A binder for this site on the ribonuclease VapC from Halobacteria has to satisfy two kinds of chemistry at once. The site's helices present aromatic and aliphatic side chains right beside charged ones, and a short acidic loop exposes its backbone. Covering the greasy parts means also finding partners for the polar groups that lose their water along the way.

The binder here is a nanobody, and each candidate is made by mutating the best design so far, called the template. All structures and effects are computed predictions, and none has been confirmed by experiment.

Target sequence: MIFVDSWVWIEFFAADDRWRDAEAVLERIPERGGVVATTVLMEVRYRIGEKFDAERAERVVGTIQRFEELEVVPITADAALTAARLREKYYQRGERELSYADAIHLALAMMTGCETLFSGDPDFEGLDEIETEVI

Starting nanobody: QVQLQESGGGLVQPGGSLRLSCAASGSFRYVPAAGWYRQTPGNQRELVATIFGNGRIEYADSLKGRFTISRENAENTVYLQMNSLKPEDTAIYYCKYIALGRGLTTDDYWGQGTQVTVSS

Predicted starting complex, target first:
């Protein structure tokens, strides 16, 4: 299984400069199985709505949720506390500004047994807990 | 299920103008890109212009300023305004849509092509 960070979904659905690179990640989900957190849905809904409009954002989130090979996992208390420790470990102002949502995504990727976390955010580079592929 | 119909091609004198239209039938869930390519006999199709879902536009460098791509708000029709046409613009012009298929991958959809002939 692979964890697909919000960056990938937003880049793809916004048709931003690297949307083809984002698509290449999404193409792996049918074969490998994909995982996202419910916070990914929140971030995608917010960012697509901000860039375009609420109607498009709702269509995008609906498309993501209907994808069969993708598991949408909720945030448990254990995941939240794990995320807090990961952020304590990795957050450095001006160096690696790992957000609360990014730390949650990392925690859930670990706890669901994902092989790789995919993102375009360099804050995910070189982590000890899981292999990351920053595109 | 997705069909593209080009129109607006034809014969025009050098310096003239044409407006190509590409109408898509059916409903696309997501169209990250649509555009125009052209092809002369014995050559590969070359990019003319692409308009992306976020409104960003790319032109082939040699054509910028003479050609303008645009899209209807509903995203069912893409236009190419071609001005200051030259004999070297003579080609078959193909509409291309990149649209989300049944999964999370996009597919390329091509029209049948419309002939543009610029006679010297």
């Amino acid at each position: 299984m692979i964890f697909v960070d919000s960056w990938v979904w937003i880049e793809f659905f916004a048709a931003d400069d690297r949307w083809r690179d984002a698509e290449a990640v999404l193409e792996r989900i049918p074969e490998r199985g994909g995982v996202v957190a419910t916070t990914v849905l929140m971030e995608v809904r917010y960012r697509i709505g901000e860039k375009f409009d609420a109607e498009r954002a709702e269509r995008v989130v609906g498309t993501i949720q209907r994808f069969e090979e993708l598991e949408v996992v909720p945030i448990t208390a254990d995941a939240a506390l794990t995320a807090a420790r990961l952020r304590e470990k990795y957050y450095q102002r001006g160096e690696r500004e790992l957000s609360y949502a990014d730390a949650i995504h990392l925690a859930l990727a670990m706890m669901t047994g994902c092989e790789t976390l995919f993102s375009g955010d360099p804050d995910f580079e070189g982590l000890d807990e899981i292999e990351t592929e920053v595109i | 299920q997705v069909q593209l119909q080009e129109s607006g091609g034809g014969l025009v004198q050098p310096g003239g103008s044409l407006r190509l239209s590409c109408a898509a039938s059916g409903s696309f869930r997501y169209v990250p890109a649509a555009g125009w390519y052209r092809q002369t006999p014995g050559n590969q199709r070359e990019l003319v212009a692409t308009i992306f879902g976020n409104g960003r536009i790319e032109y082939a460098d040699s054509l910028k300023g003479r050609f303008t791509i645009s899209r209807e708000n509903a995203e069912n029709t893409v236009y190419l305004q071609m001005n200051s046409l030259k004999p070297e613009d003579t080609a078959i012009y193909y509409c291309k849509y990149i649209a989300l298929g049944r999964g999370l991958t996009t597919d390329d959809y091509w029209g049948q092509g419309t002939q543009v002939t610029v006679s010297s």

Numbering runs sequentially along each chain, without an antibody scheme. Both chains happen to have an F52 and an R56.

The first candidate carries G53V in the nanobody's CDR2, where glycine only grazes target A15 and F52. Predicted binding is much stronger, and this becomes the template. The valine rests against target F52, while binder R56 gains a hydrogen bond to the backbone of target A15. A small hydrophobic side chain probably fills space that glycine leaves empty, and it may also steady the loop.

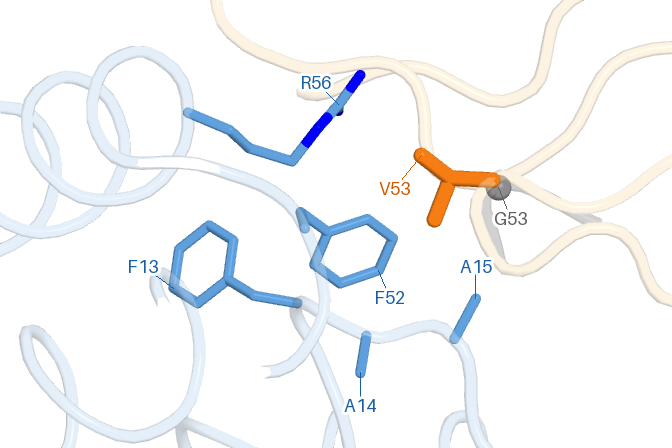
G53V beside target F13, A14, A15, F52 and R56, with the old side chain in gray, the new one in orange and target residues in blue. Only one of the repeated predictions is pictured each time, with dashes for its possible hydrogen bonds; the description keeps to bonds found in a majority of the models.

Next door, N54D changes an asparagine that hydrogen bonds to the backbone of target A15. The mutation is expected to reduce affinity sharply, so it is dropped. No reliable bound arrangement emerges. Aspartate is nearly the same shape, but it cannot donate a hydrogen bond and would bring negative charge near target D16, either of which could explain the loss.

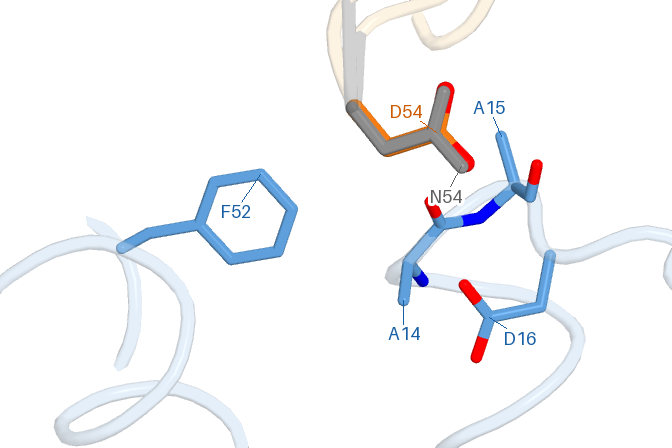
N54D, laid onto the template's pose, with target A14, A15, D16 and F52.

Y30R/L104P alters two loops. In CDR1, Y30 lies against target F13 and hydrogen bonds to its backbone, while in CDR3, L104 sits among target W9, L26 and F67. Predicted affinity is far lower, the complex cannot be placed with confidence, and the template stays. Arginine replaces a ring with a flexible charged chain, and proline shortens a hydrophobic contact while constraining the backbone. Either could be responsible.

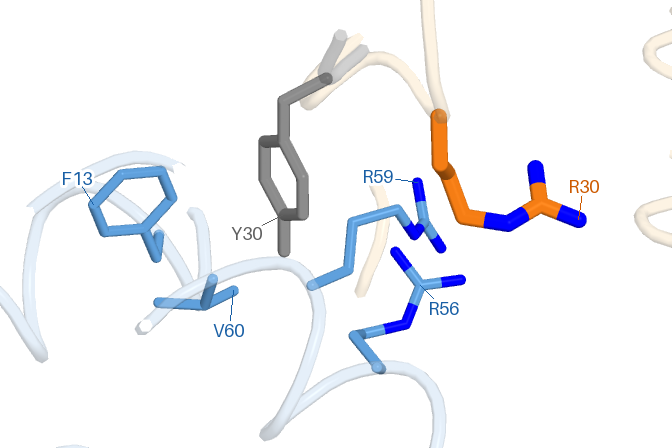
Y30R, superimposed on the template's pose, with target F13, R56, R59 and V60.

L104K changes only the leucine that contacts target W9, L26 and F67. Predicted binding is much weaker, with no dependable pose, and leucine is kept. Lysine has a hydrocarbon stem, but its charged tip is probably costly to bury among side chains that offer no opposite charge.

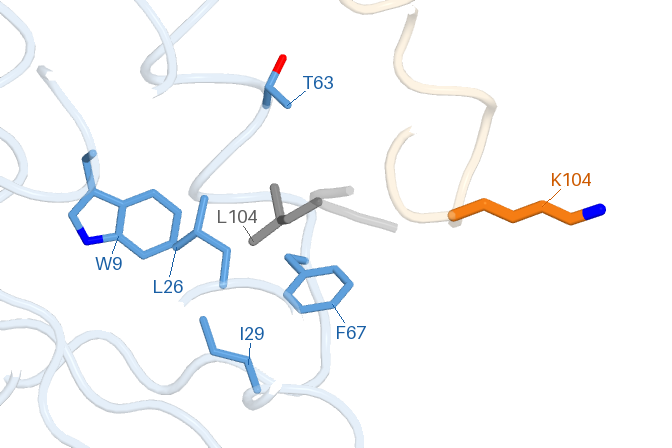
L104K, laid onto the template's pose, with target W9, L26, I29, T63 and F67.

Y30Q replaces the tyrosine that both packs against target F13 and bonds to its backbone. This is expected to reduce affinity greatly and is not carried forward. The binding geometry becomes uncertain. Glutamine can still donate a hydrogen bond, which suggests that the tyrosine's ring, or the reach it gives the hydroxyl, matters here.

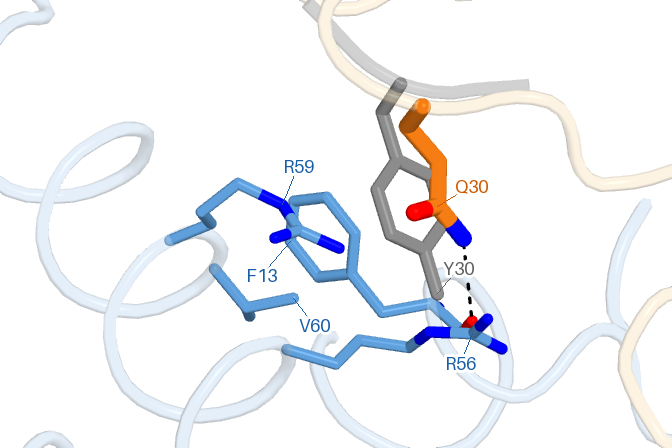
Y30Q with target F13, R56, R59 and V60.

Back in CDR2, N54F puts an aromatic ring in place of the amide bonded to the backbone of target A15. Predicted affinity falls steeply, no convincing complex forms, and asparagine stays. Phenylalanine and aspartate have little in common, but neither side chain can donate a hydrogen bond. A compact donor seems to be what suits this target loop.

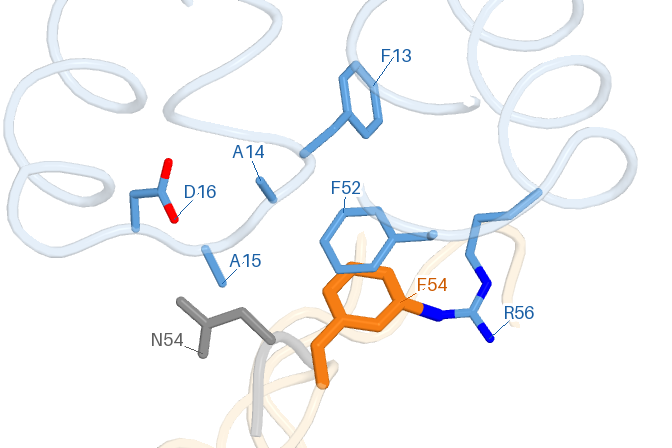
N54F with target F13, A14, A15, D16, F52 and R56.

I98T/T105K makes two changes in CDR3, where I98 brushes target W19 and R20 and T105 leans on target E27. The pair is expected to enhance affinity, and both mutations enter the template. T98 remains a marginal contact, whereas K105 keeps the packing against E27 and adds a salt bridge to it. That charge pairing is a plausible explanation, although the two mutations' contributions cannot be separated.

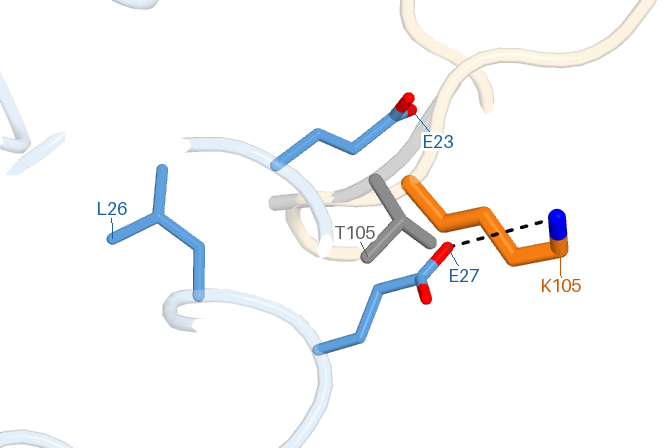
T105K with target E23, L26 and E27.

In Y30V/L104F, one side chain shrinks and another grows. In this template, Y30 contacts target F12 and F13 and hydrogen bonds to their backbones and that of A15, while L104 still meets target W9, L26 and F67. Predicted binding is far weaker, so the pair is set aside. V30 touches only F13 and makes none of those bonds. F104 keeps the leucine's partners and also reaches target F13 and I64. Losing the tyrosine may outweigh the broader packing, but this pair alone cannot establish that.

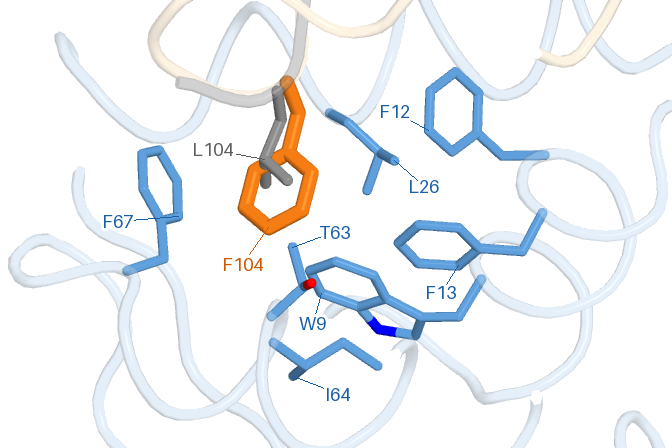
L104F with target W9, F12, F13, L26, T63, I64 and F67.

P32F replaces a CDR1 proline that rests on target W19. Predicted affinity is essentially unchanged, and the template keeps its proline. The new ring spans target F12, F13 and W19, and binder F52 settles against W19. Meanwhile, binder Y30 gives up its packing on F12 and its bonds to the F12 and A15 backbones, picking up target R56 and V60 instead. The gains and losses appear to cancel.

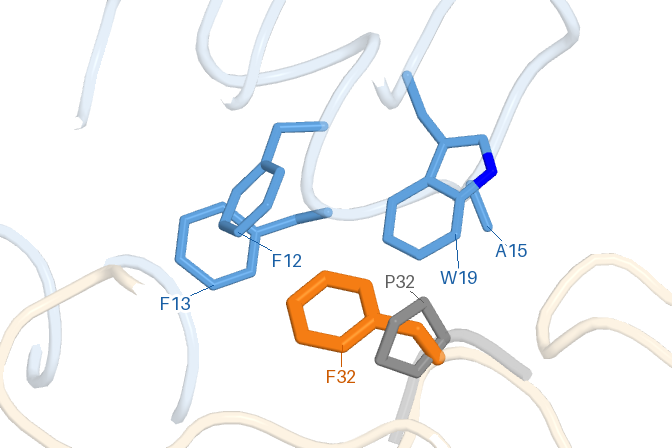
P32F with target F12, F13, A15 and W19.

T106S removes a single methyl group from a well-connected CDR3 residue. T106 packs against target F12 and E23, hydrogen bonds to target R20 and E23, and also holds E23 through its own backbone. Predicted binding is much weaker, with no trustworthy pose, and threonine is retained. Since serine keeps the hydroxyl, the methyl probably matters for packing and for orienting that hydroxyl toward its partners.

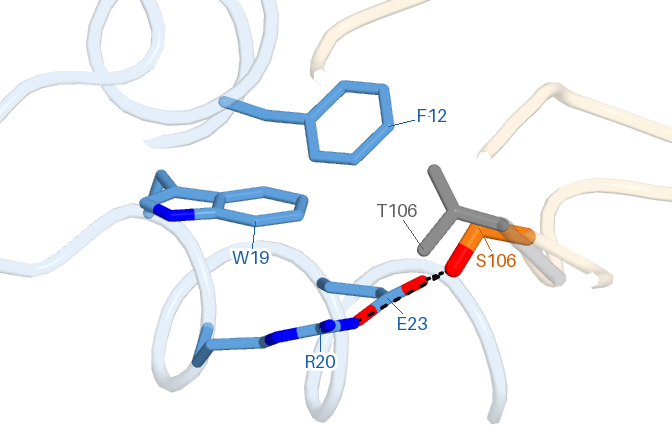
T106S with target F12, W19, R20 and E23.

F52M/L100E changes binder F52 in CDR2, which here only skims target W19, and L100 in CDR3, which lies against target F12. Together they are expected to reduce affinity substantially, and neither is kept. M52 does pack against W19, but E100 leaves F12 for a faint contact with target T63, and binder T106 loses its hydrogen bond to target R20. A carboxylate is a poor partner for an aromatic face, so L100E is a reasonable suspect, though methionine may share the blame.

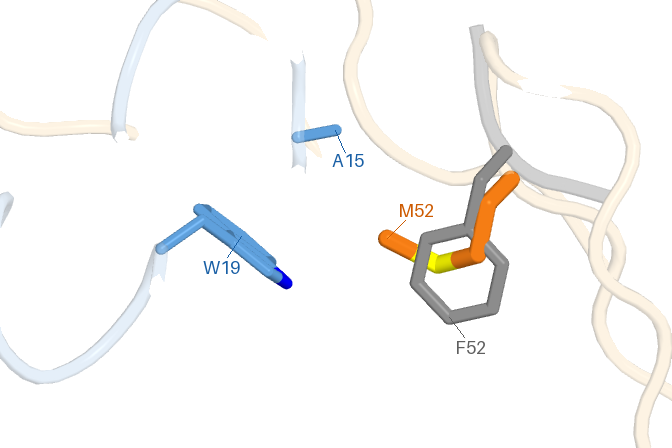
Binder F52M with target A15 and W19.

T98S/K105S trims both the threonine at the edge of target W19 and R20 and the lysine paired with target E27. Predicted affinity is lower, leaving the template as it is. S98 retains only a glancing contact with R20, and S105 touches target E23 and E27 without a salt bridge. This fits a useful role for positive charge at binder position 105, but once again position 98 changes with it.

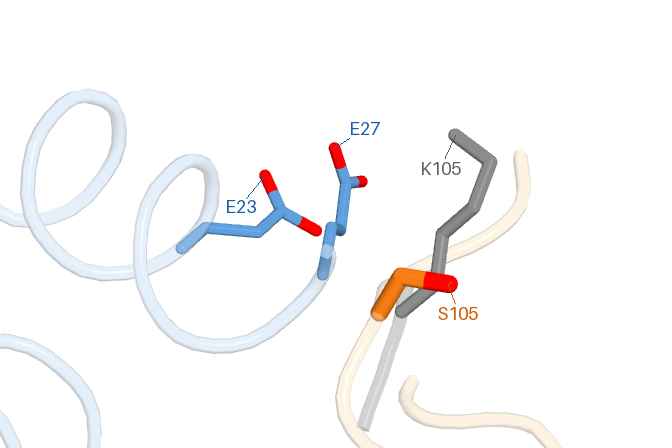
K105S with target E23 and E27.

P32F/L104F combines two mutations seen before, replacing the proline on target W19 and the leucine against target W9, L26 and F67. Predicted binding is stronger, and the candidate becomes the template. F32 again covers target F12, F13 and W19, with the same rearrangement of binder Y30. F104 adds target F13, T63 and I64 to the leucine's contacts. Because P32F alone makes little difference, the gain seems to come from the larger ring at 104 filling its hydrophobic patch, possibly with help from F32. That also points to valine as the likelier problem in Y30V/L104F.

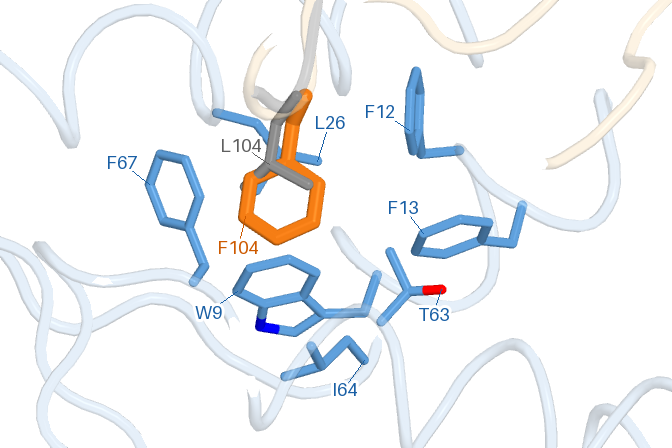
L104F surrounded by target W9, F12, F13, L26, T63, I64 and F67.

F28S/Y30V removes two rings from CDR1. F28 has no consistent contact with the target, while Y30 now packs against target F13, R56 and V60 and bonds to the F13 backbone. The pair is expected to reduce affinity and is discarded. S28 finds no steady partner either, and V30 touches only target R59. Some CDR2 contacts with target A14 and A15 also disappear. Loss of the tyrosine is the likelier cause, although F28 could help shape the loop.

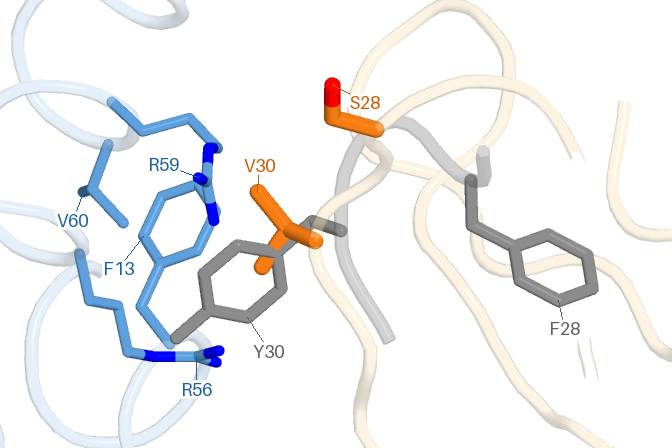
F28S/Y30V with target F13, R56, R59 and V60.

Binder F52M now appears alone, in a template where the phenylalanine rests on target A15 and W19. Predicted affinity is lower, so the ring stays. Methionine keeps W19 but loses A15, binder V53 comes away from target A14 and F52, and binder N54 loses its bond to the A14 backbone. The rigid ring may help seat this whole stretch of CDR2.

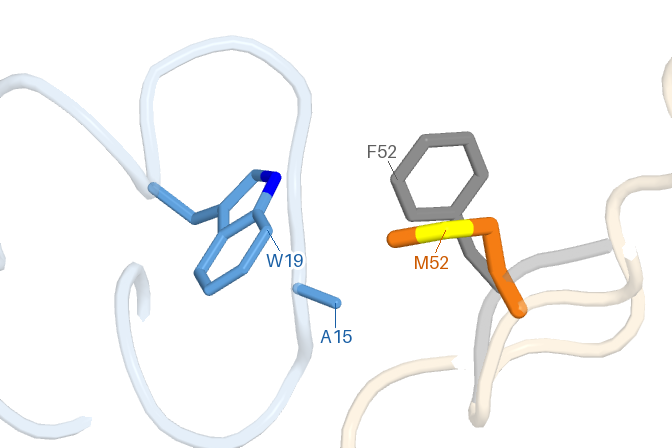
Binder F52M beside target A15 and W19.

F32P/N54D restores proline where F32 contacts target F12, F13 and W19. It also changes N54, which now hydrogen bonds to target D16 and the A14 and A15 backbones while touching target F52. Predicted binding is weaker, and the template stands. P32 reaches only W19. D54 still touches target F52, but its hydrogen bonds are gone and its charge sits close to that of D16. This supports the earlier reading of N54D, though the loss of F32 may contribute too.

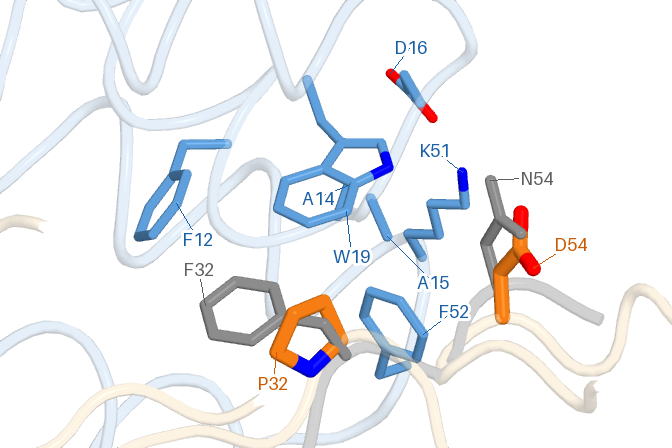
F32P/N54D with target F12, A14, A15, D16, W19, K51 and F52.

The best design overall carries P32F/G53V/I98T/L104F/T105K. Its predicted binding is much stronger than that of the starting nanobody, and its interface is modelled with confidence.

Final nanobody: QVQLQESGGGLVQPGGSLRLSCAASGSFRYVFAAGWYRQTPGNQRELVATIFVNGRIEYADSLKGRFTISRENAENTVYLQMNSLKPEDTAIYYCKYTALGRGFKTDDYWGQGTQVTVSS

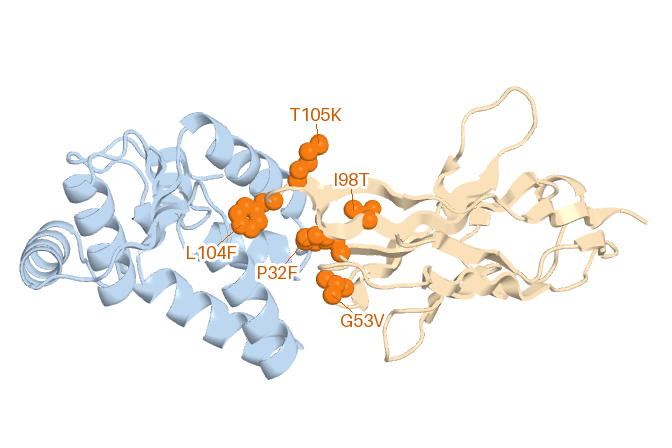
The final complex, with the target in pale blue, the binder in pale orange and side chains that differ from the start as orange spheres.

Against this target, the predictions favor hydrophobic coverage bordered by well-placed hydrogen bonds. In the binder's CDR3, that means phenylalanine at 104 for the patch around target W9, L26 and F67, leucine at 100 against target F12, and threonine at 106 to engage target R20 and E23. In CDR1, they favor tyrosine at 30 on target F13, with phenylalanine at 32 neutral alone but favorable alongside F104. CDR2 does best with an aromatic ring at 52, valine at 53 and asparagine at 54 to bond with the target's A14 to D16 stretch. The binder's T98 and K105 are favored as a pair, though the salt bridge to target E27 is not among the final design's main contacts.

The predictions argue against putting charge on the hydrophobic patches, placing an acid or a bulky ring at binder position 54, and giving up the tyrosine at 30. They also call for care with conservative swaps at the polar anchors, where exchanging an amide for an acid or removing one methyl group is enough to weaken predicted binding greatly.